Substitutions in a helical minibinder against a bacterial DUF1573 domain

The binder covers a patch of strands and loops on a bacterial DUF1573 domain-containing protein, along with a stretch near its N-terminus. The surface is largely hydrophobic, with some charged side chains, and the binder's second and third helices lie across it. All structures and binding outcomes here come from computation, not measurement.

Target sequence: MRNALIACALIIGLQTGPEMQLVPPKLELHADSAGFAQGRVKVLNRGGEPLQLRKVVPSCKCAAATVLTNPIYPLEVGEILVHINTRDWRDSISTVELEIESNAAPTRYVVTVHRRR

Starting binder: SNNLTPEEYEKIFEAYEKAIEEAEDLGIASILLGGQAQVAIDFIVDSLEEIAEMEEEGEDAGEVAADAERRFKRMRRRYFKVRRKLERRINQ

Modelled complex:
């Protein structure tokens, strides 16, 4: 059974199911003079079925993640918009993690933000 | 990155397309179809990484992004056309 499934999956070319690849692999941002940082994460579906993004959960209430493209069809690129408010931060550099929940494998994404000029 | 130009990626993509259409063995054609998809993936991943680097350095990536989008959409359209033809051959 497993061998037959592997052979059938390769016949169509793309892997069975959705498969997420994030670009860049991690995000580096710089806060503006008001203390806000913004960036975009590109989401490639390299699998053979539609990728459904269910939610993106930041590790900090200081961050918001907005899914701009959903679903993401096979060989399409979507976007997640990230906003981070650093105004209450004590450190000049810190990280926020995004937990990306979907119908693919769960993915954790790291955003590093530099606050000082 | 692979040091390939967009034009070089497209030439490789087209070579896969021709090889798939000429292959008599359906197993080989299916393997080649997977390779064709990987070429398109490598192209768009390399392009998106270049765009991100340009934007981090403060450069305007608009023209590069638009060109990459056009080429990737064309590759995607052709890939699915080739895939549909192969699926029909398999289902006979």
């Amino acid at each position: 059974m497993r061998n037959a499934l592997i052979a059938c999956a390769l016949i169509i070319g793309l892997q069975t199911g959705p498969e997420m690849q994030l670009v860049p692999p991690k995000l580096e941002l710089h806060a503006d003079s008001a203390g806000f940082a913004q960036g975009r994460v590109k989401v490639l579906n390299r699998g053979g079925e539609p990728l459904q993004l269910r939610k993106v959960v930041p590790s900090c209430k200081c961050a918001a993640a907005t899914v701009l493209t959903n679903p993401i069809y096979p060989l399409e690129v979507g976007e997640i918009l990230v906003h981070i408010n650093t105004r209450d931060w004590r450190d000049s550099i810190s990280t926020v993690e995004l937990e990306i929940e979907s119908n693919a494998a769960p993915t954790r994404y790291v955003v590093t933000v530099h606050r000082r000029r | 990155s692979n040091n390939l130009t967009p034009e070089e990626y497209e030439k490789i993509f087209e070579a896969y397309e021709k090889a798939i259409e000429e292959a008599e063995d359906l197993g080989i054609a299916s393997i080649l179809l997977g390779g064709q998809a990987q070429v398109a993936i490598d192209f768009i991943v390399d392009s998106l990484e270049e765009i991100a680097e340009m934007e981090e350095e403060g450069e305007d990536a608009g023209e590069v992004a638009a060109d990459a989008e056009r080429r990737f959409k064309r590759m995607r359209r052709r890939y699915f056309k080739v895939r549909r033809k192969l699926e029909r051959r398999i289902n006979q």

Each candidate puts one substitution into the incumbent, the best binder so far.

The first is V82->Q, on helix 3, where valine makes no steady target contact. The prediction is favorable. Glutamine makes none either, while binder A52 picks up target P24 and binder Y79 loses a backbone hydrogen bond to target L14. These contacts don't explain the gain. Q82 is carried forward.

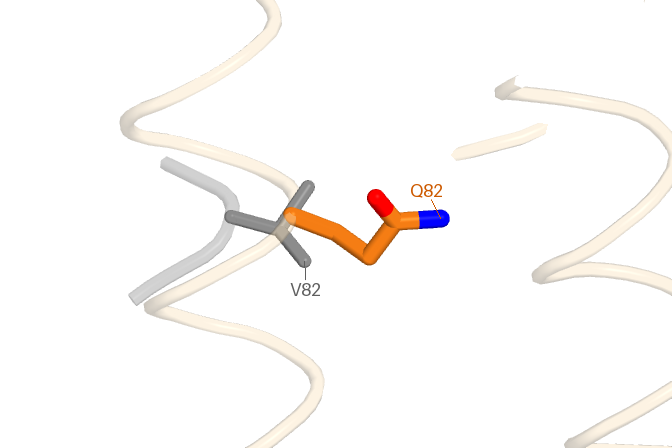
V82->Q, with no target residue near enough to draw; close-ups show the old side chain in gray, the new in orange and target residues in blue. Dashes in these pictures mark polar contacts in a single prediction; only those that persist from model to model count as bonds in the text.

I41->S changes a helix 2 residue resting against target L44, R46 and L75. This variant has much lower predicted affinity. Serine keeps only R46, and the pose shifts. Despite a new salt bridge from binder D42 to target R46, a small polar residue probably leaves the two leucines poorly covered.

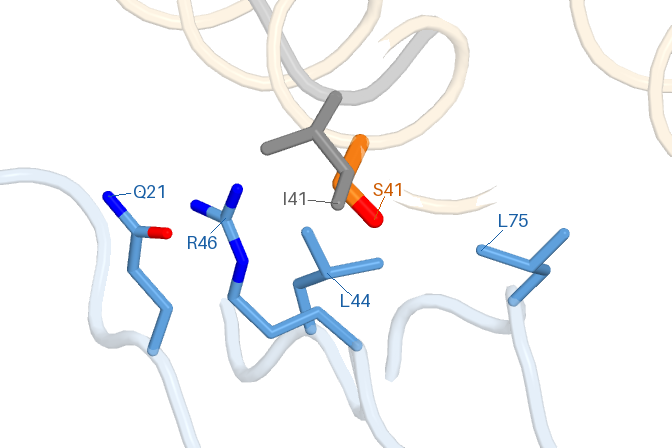
I41->S with target Q21, L44, R46 and L75.

L48->M replaces a helix 2 leucine touching target V23, K42 and V77. It seems to hurt modelled binding badly. Methionine reaches all three, though binder A52 loses target P24. The contacts say little about why; perhaps the flexible, unbranched chain fits less snugly.

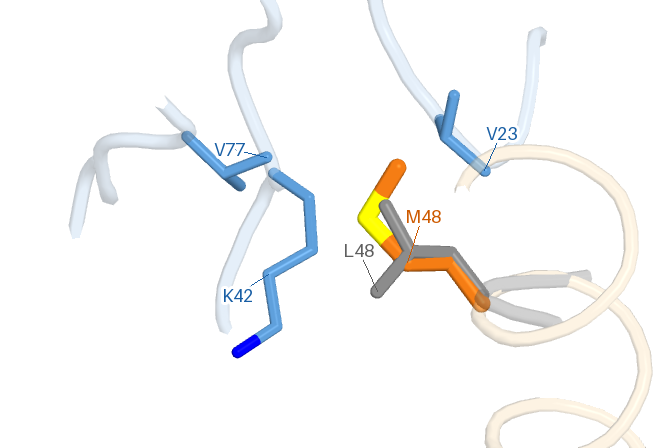
L48->M with target V23, K42 and V77.

E87->L swaps a helix 3 glutamate that only grazes target L10. The computed outcome is an improvement. Leucine settles against target I12, and binder Y79 regains its hydrogen bond to target L14, while the contact with target P24 goes. A nonpolar side chain likely suits this greasy stretch better than a charge. L87 joins the incumbent.

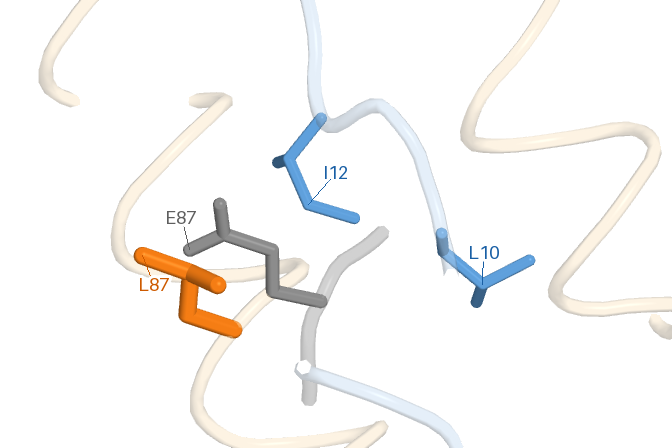
E87->L with target L10 and I12.

G27->E adds a side chain on helix 2, where glycine has no steady target contact. The prediction is strongly unfavorable. Glutamate lies against target L10, so the new contact may amount to crowding a charge against a hydrophobic residue.

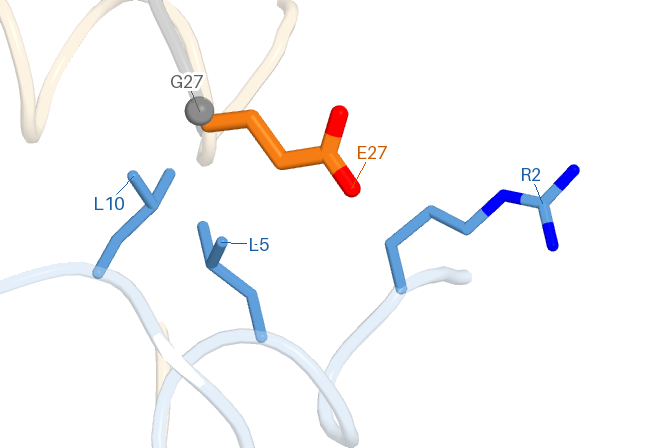
G27->E with target R2, L5 and L10.

L33->Q alters a helix 2 leucine lying on target I12 and G13. In the complex, this is predicted to enhance affinity. Glutamine merely brushes target I11 and G13. Binder F80 gains target L75, while binder L87 loses target I12 and the Y79 hydrogen bond to target L14 disappears again. Easing off this loop may let helix 3 seat better. Q33 stays, alongside Q82 and L87.

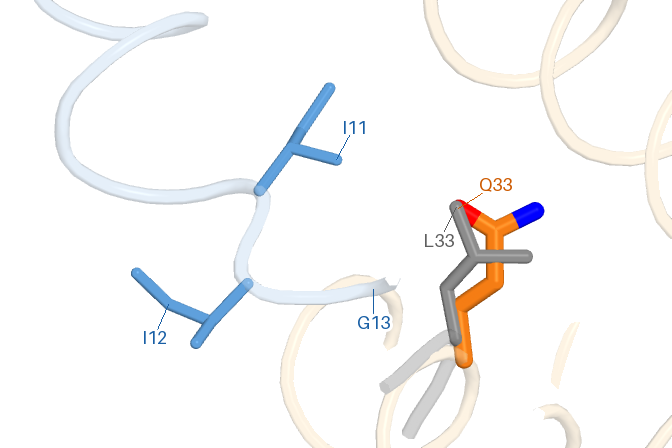
L33->Q with target I11, I12 and G13.

E56->R reverses a helix 2 charge just within reach of target E28 and H30. It seems not to matter for predicted binding, so the incumbent stands. Arginine forms no steady contact, even with E28, suggesting that this position is too peripheral to pair up.

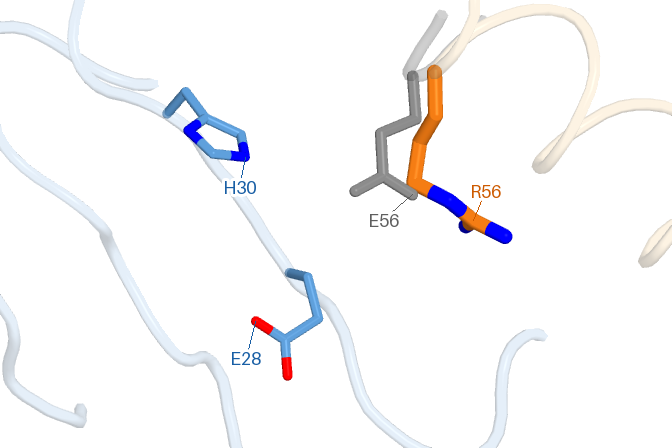
E56->R with target E28 and H30.

R83->Y replaces a helix 3 arginine that now only skims target I11. The computed result is a large loss. Tyrosine finds no steady partner, the pose shifts, and binder R76 loses its salt bridge to target E76. The rigid ring may disturb how the helix sits.

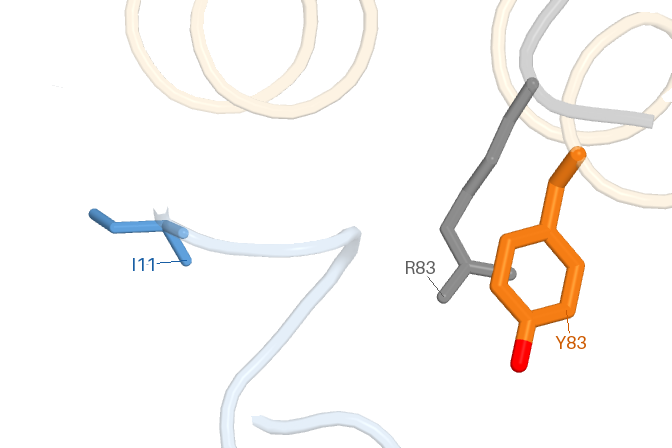
R83->Y with target I11.

L48->V shortens the binder leucine that spans target V23, K42 and V77. The prediction is very unfavorable. Valine no longer reaches V77, and it also favors helices less. Since methionine reaches V77 and still fares badly, the site probably needs leucine's shape as well as its length.

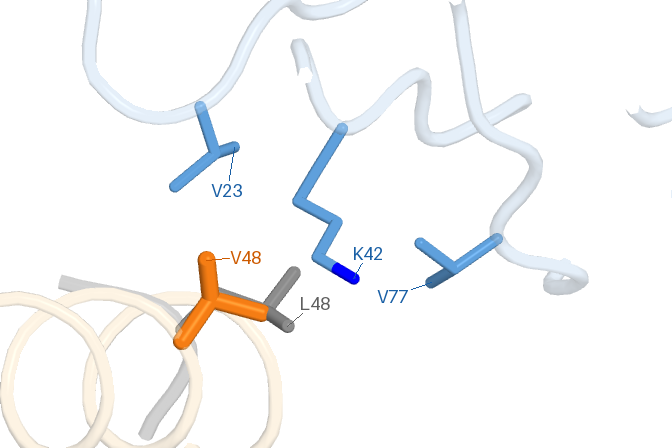
L48->V with target V23, K42 and V77.

A37->T enlarges a helix 2 alanine sitting against target L14. This variant reduces predicted affinity. Threonine leaves L14 and only grazes target R46. The pose shifts, with binder I41 and F72 both losing target L75, although binder I44 gains it. A branched side chain is probably too bulky here.

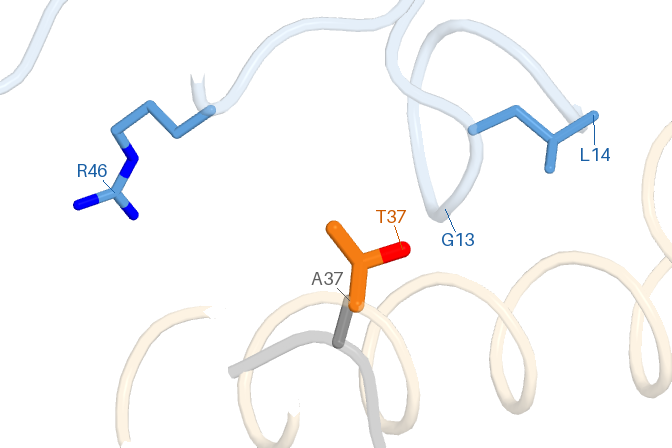
A37->T with target G13, L14 and R46.

G34->A adds a methyl group on helix 2, where glycine is in faint contact with target I12 and G13. It appears to damage modelled binding severely. Alanine presses on G13, and binder Y79 regains its hydrogen bond to target L14. Added contacts notwithstanding, the loop may need the room that glycine leaves.

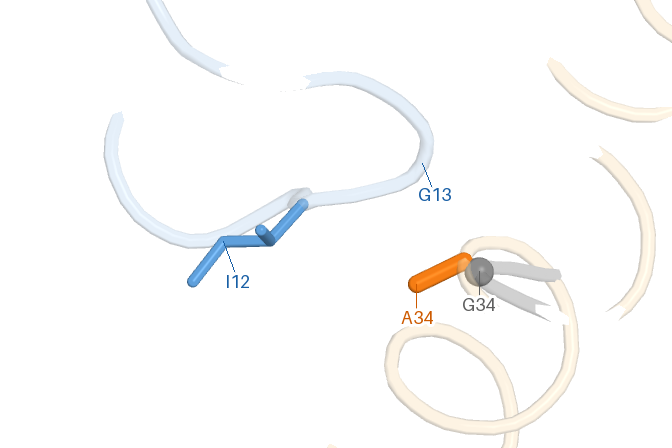
G34->A with target I12 and G13.

I44->W changes the helix 2 isoleucine that meets target L44. The outcome is a steep loss in computed binding. Tryptophan contacts target V77 instead, and binder L48 loses that same partner. The large ring likely displaces its neighbor while abandoning its own site.

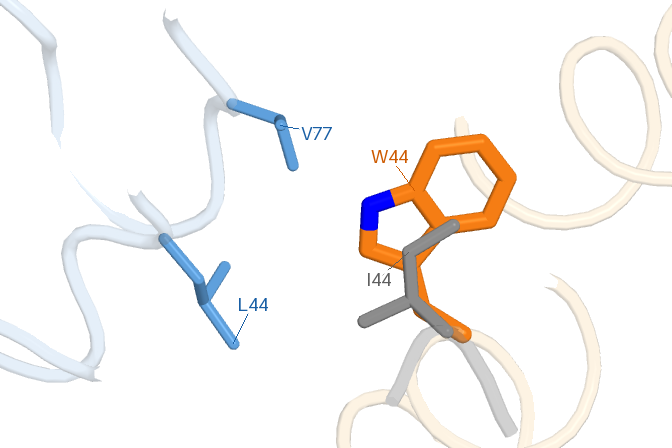
I44->W with target L44 and V77.

F80->L replaces a helix 3 ring nestled against target L14, P74 and L75. The prediction is sharply unfavorable. Leucine holds none of these steadily, presumably because it lacks the reach and breadth to bridge them.

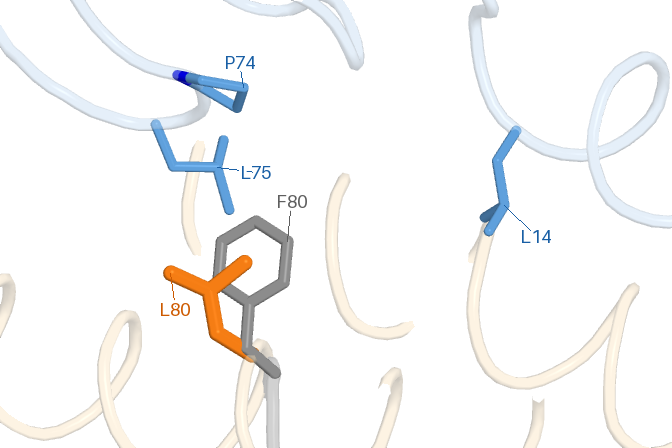
F80->L with target L14, P74 and L75.

N91->L sits at the end of helix 3, where asparagine has no steady target partner. The change is neutral for predicted affinity and is not kept. Leucine has no partner either, so its extra hydrophobic surface probably goes unused.

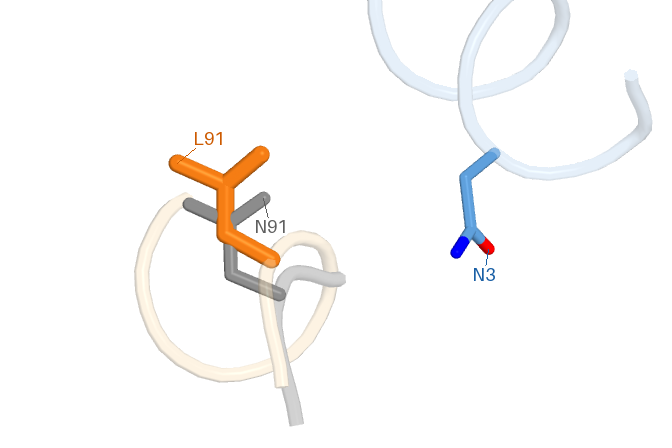
N91->L with target N3.

E56->A trims the binder glutamate that grazes target E28 and H30. It seems to make little difference to modelled binding, and the incumbent remains. Alanine has no steady contact, while binder L86 and L87 pick up target I12. Together with the arginine result, this suggests that charge matters little here.

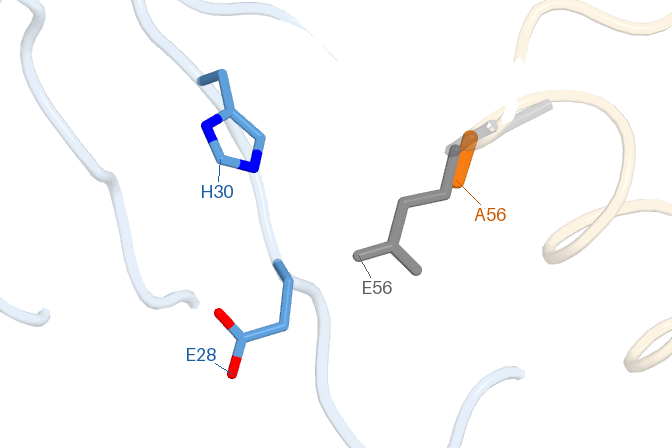
E56->A with target E28 and H30.

R76->W replaces a helix 3 arginine that hydrogen bonds to the backbone of target P74 and L75, lies along L75 and E76, and forms a salt bridge with E76. The predicted outcome is a major loss. The variant cannot be placed confidently, so its contacts are unknown. Tryptophan lacks arginine's charge and multiple hydrogen bond donors, which likely removes an anchor.

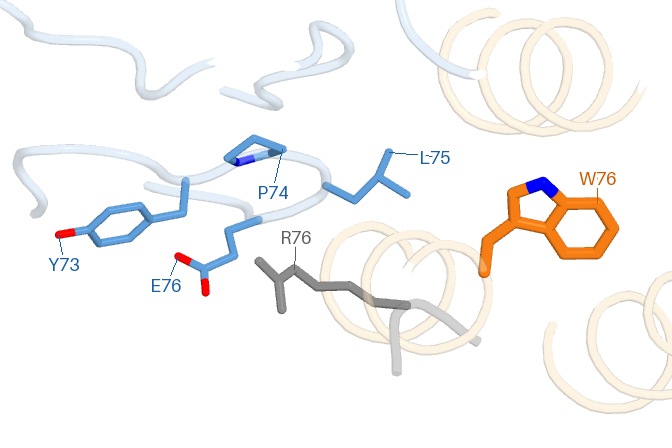
R76->W laid onto the incumbent's pose, with target Y73, P74, L75 and E76.

F80->W enlarges the binder ring that touches target L14, P74 and L75. The prediction is unfavorable. Tryptophan keeps L14 and P74, but the pose shifts, both it and binder F72 lose L75, and the salt bridge from binder R76 breaks. With leucine apparently too small and tryptophan too large, phenylalanine looks well matched.

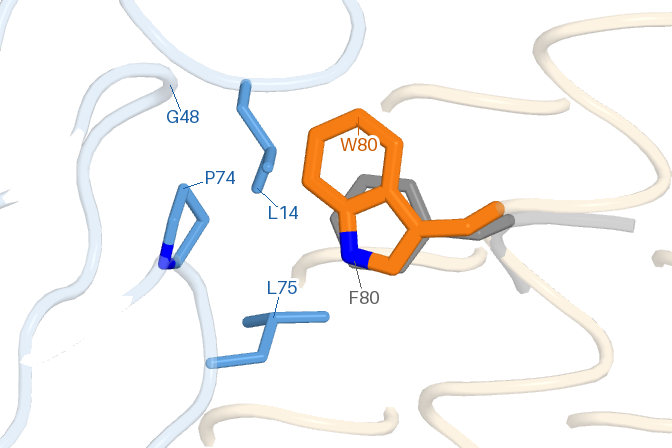
F80->W with target L14, G48, P74 and L75.

N91->Q lengthens the binder asparagine that lacks a steady target contact. Predicted affinity is about unchanged, so the incumbent stays. Glutamine also makes no steady contact, consistent with a tolerant position outside the interface.

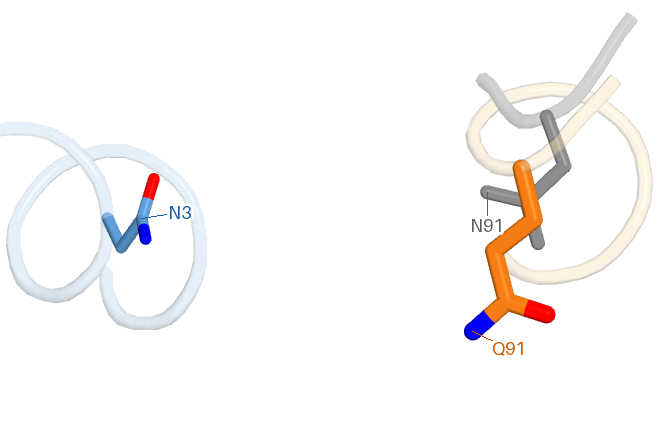
N91->Q with target N3.

The best design overall carries V82->Q, E87->L and L33->Q. It is predicted to bind far better than the start, with a confidently modelled interface.

Final binder: SNNLTPEEYEKIFEAYEKAIEEAEDLGIASILQGGQAQVAIDFIVDSLEEIAEMEEEGEDAGEVAADAERRFKRMRRRYFKQRRKLLRRINQ

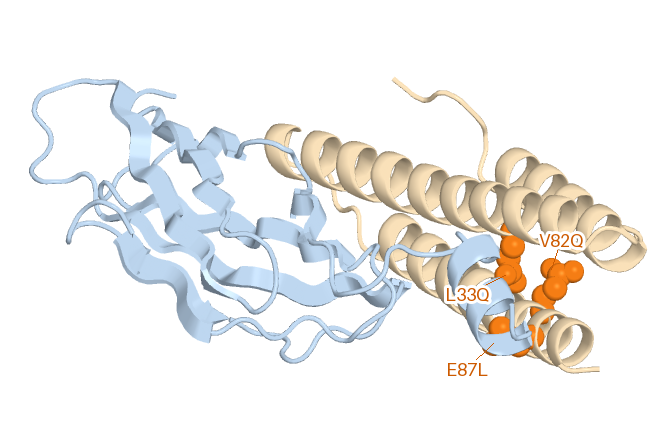
The final complex, with the target in pale blue, the binder in pale orange and side chains that differ from the start as orange spheres.

For this target, the predictions favor closely fitted hydrophobic side chains with a polar anchor. On binder helix 2, that means isoleucines at 41 and 44 over target L44, and leucine at 48 across target V23, K42 and V77. On helix 3, it means phenylalanine at 80 against target L14, P74 and L75, and arginine at 76 to engage target E76 and the neighboring backbone. Binder F72 and Y79 also cover target L75, and binder Q38 hydrogen bonds to target R46, but none of these is varied.

Near the target's stretch from L10 to L14, the predictions favor a binder that stays small, with glycines at 27 and 34 and alanine at 37. They prefer glutamine to leucine at 33, arginine to tyrosine at 83, and leucine to glutamate at 87, which ends up against target I11. Glutamine at 82 helps for unclear reasons, while positions 56 and 91 tolerate the changes tried. They disfavor shrinking the fitted hydrophobic residues, forcing tryptophan into the interface, and adding bulk in tight spots just to gain a contact.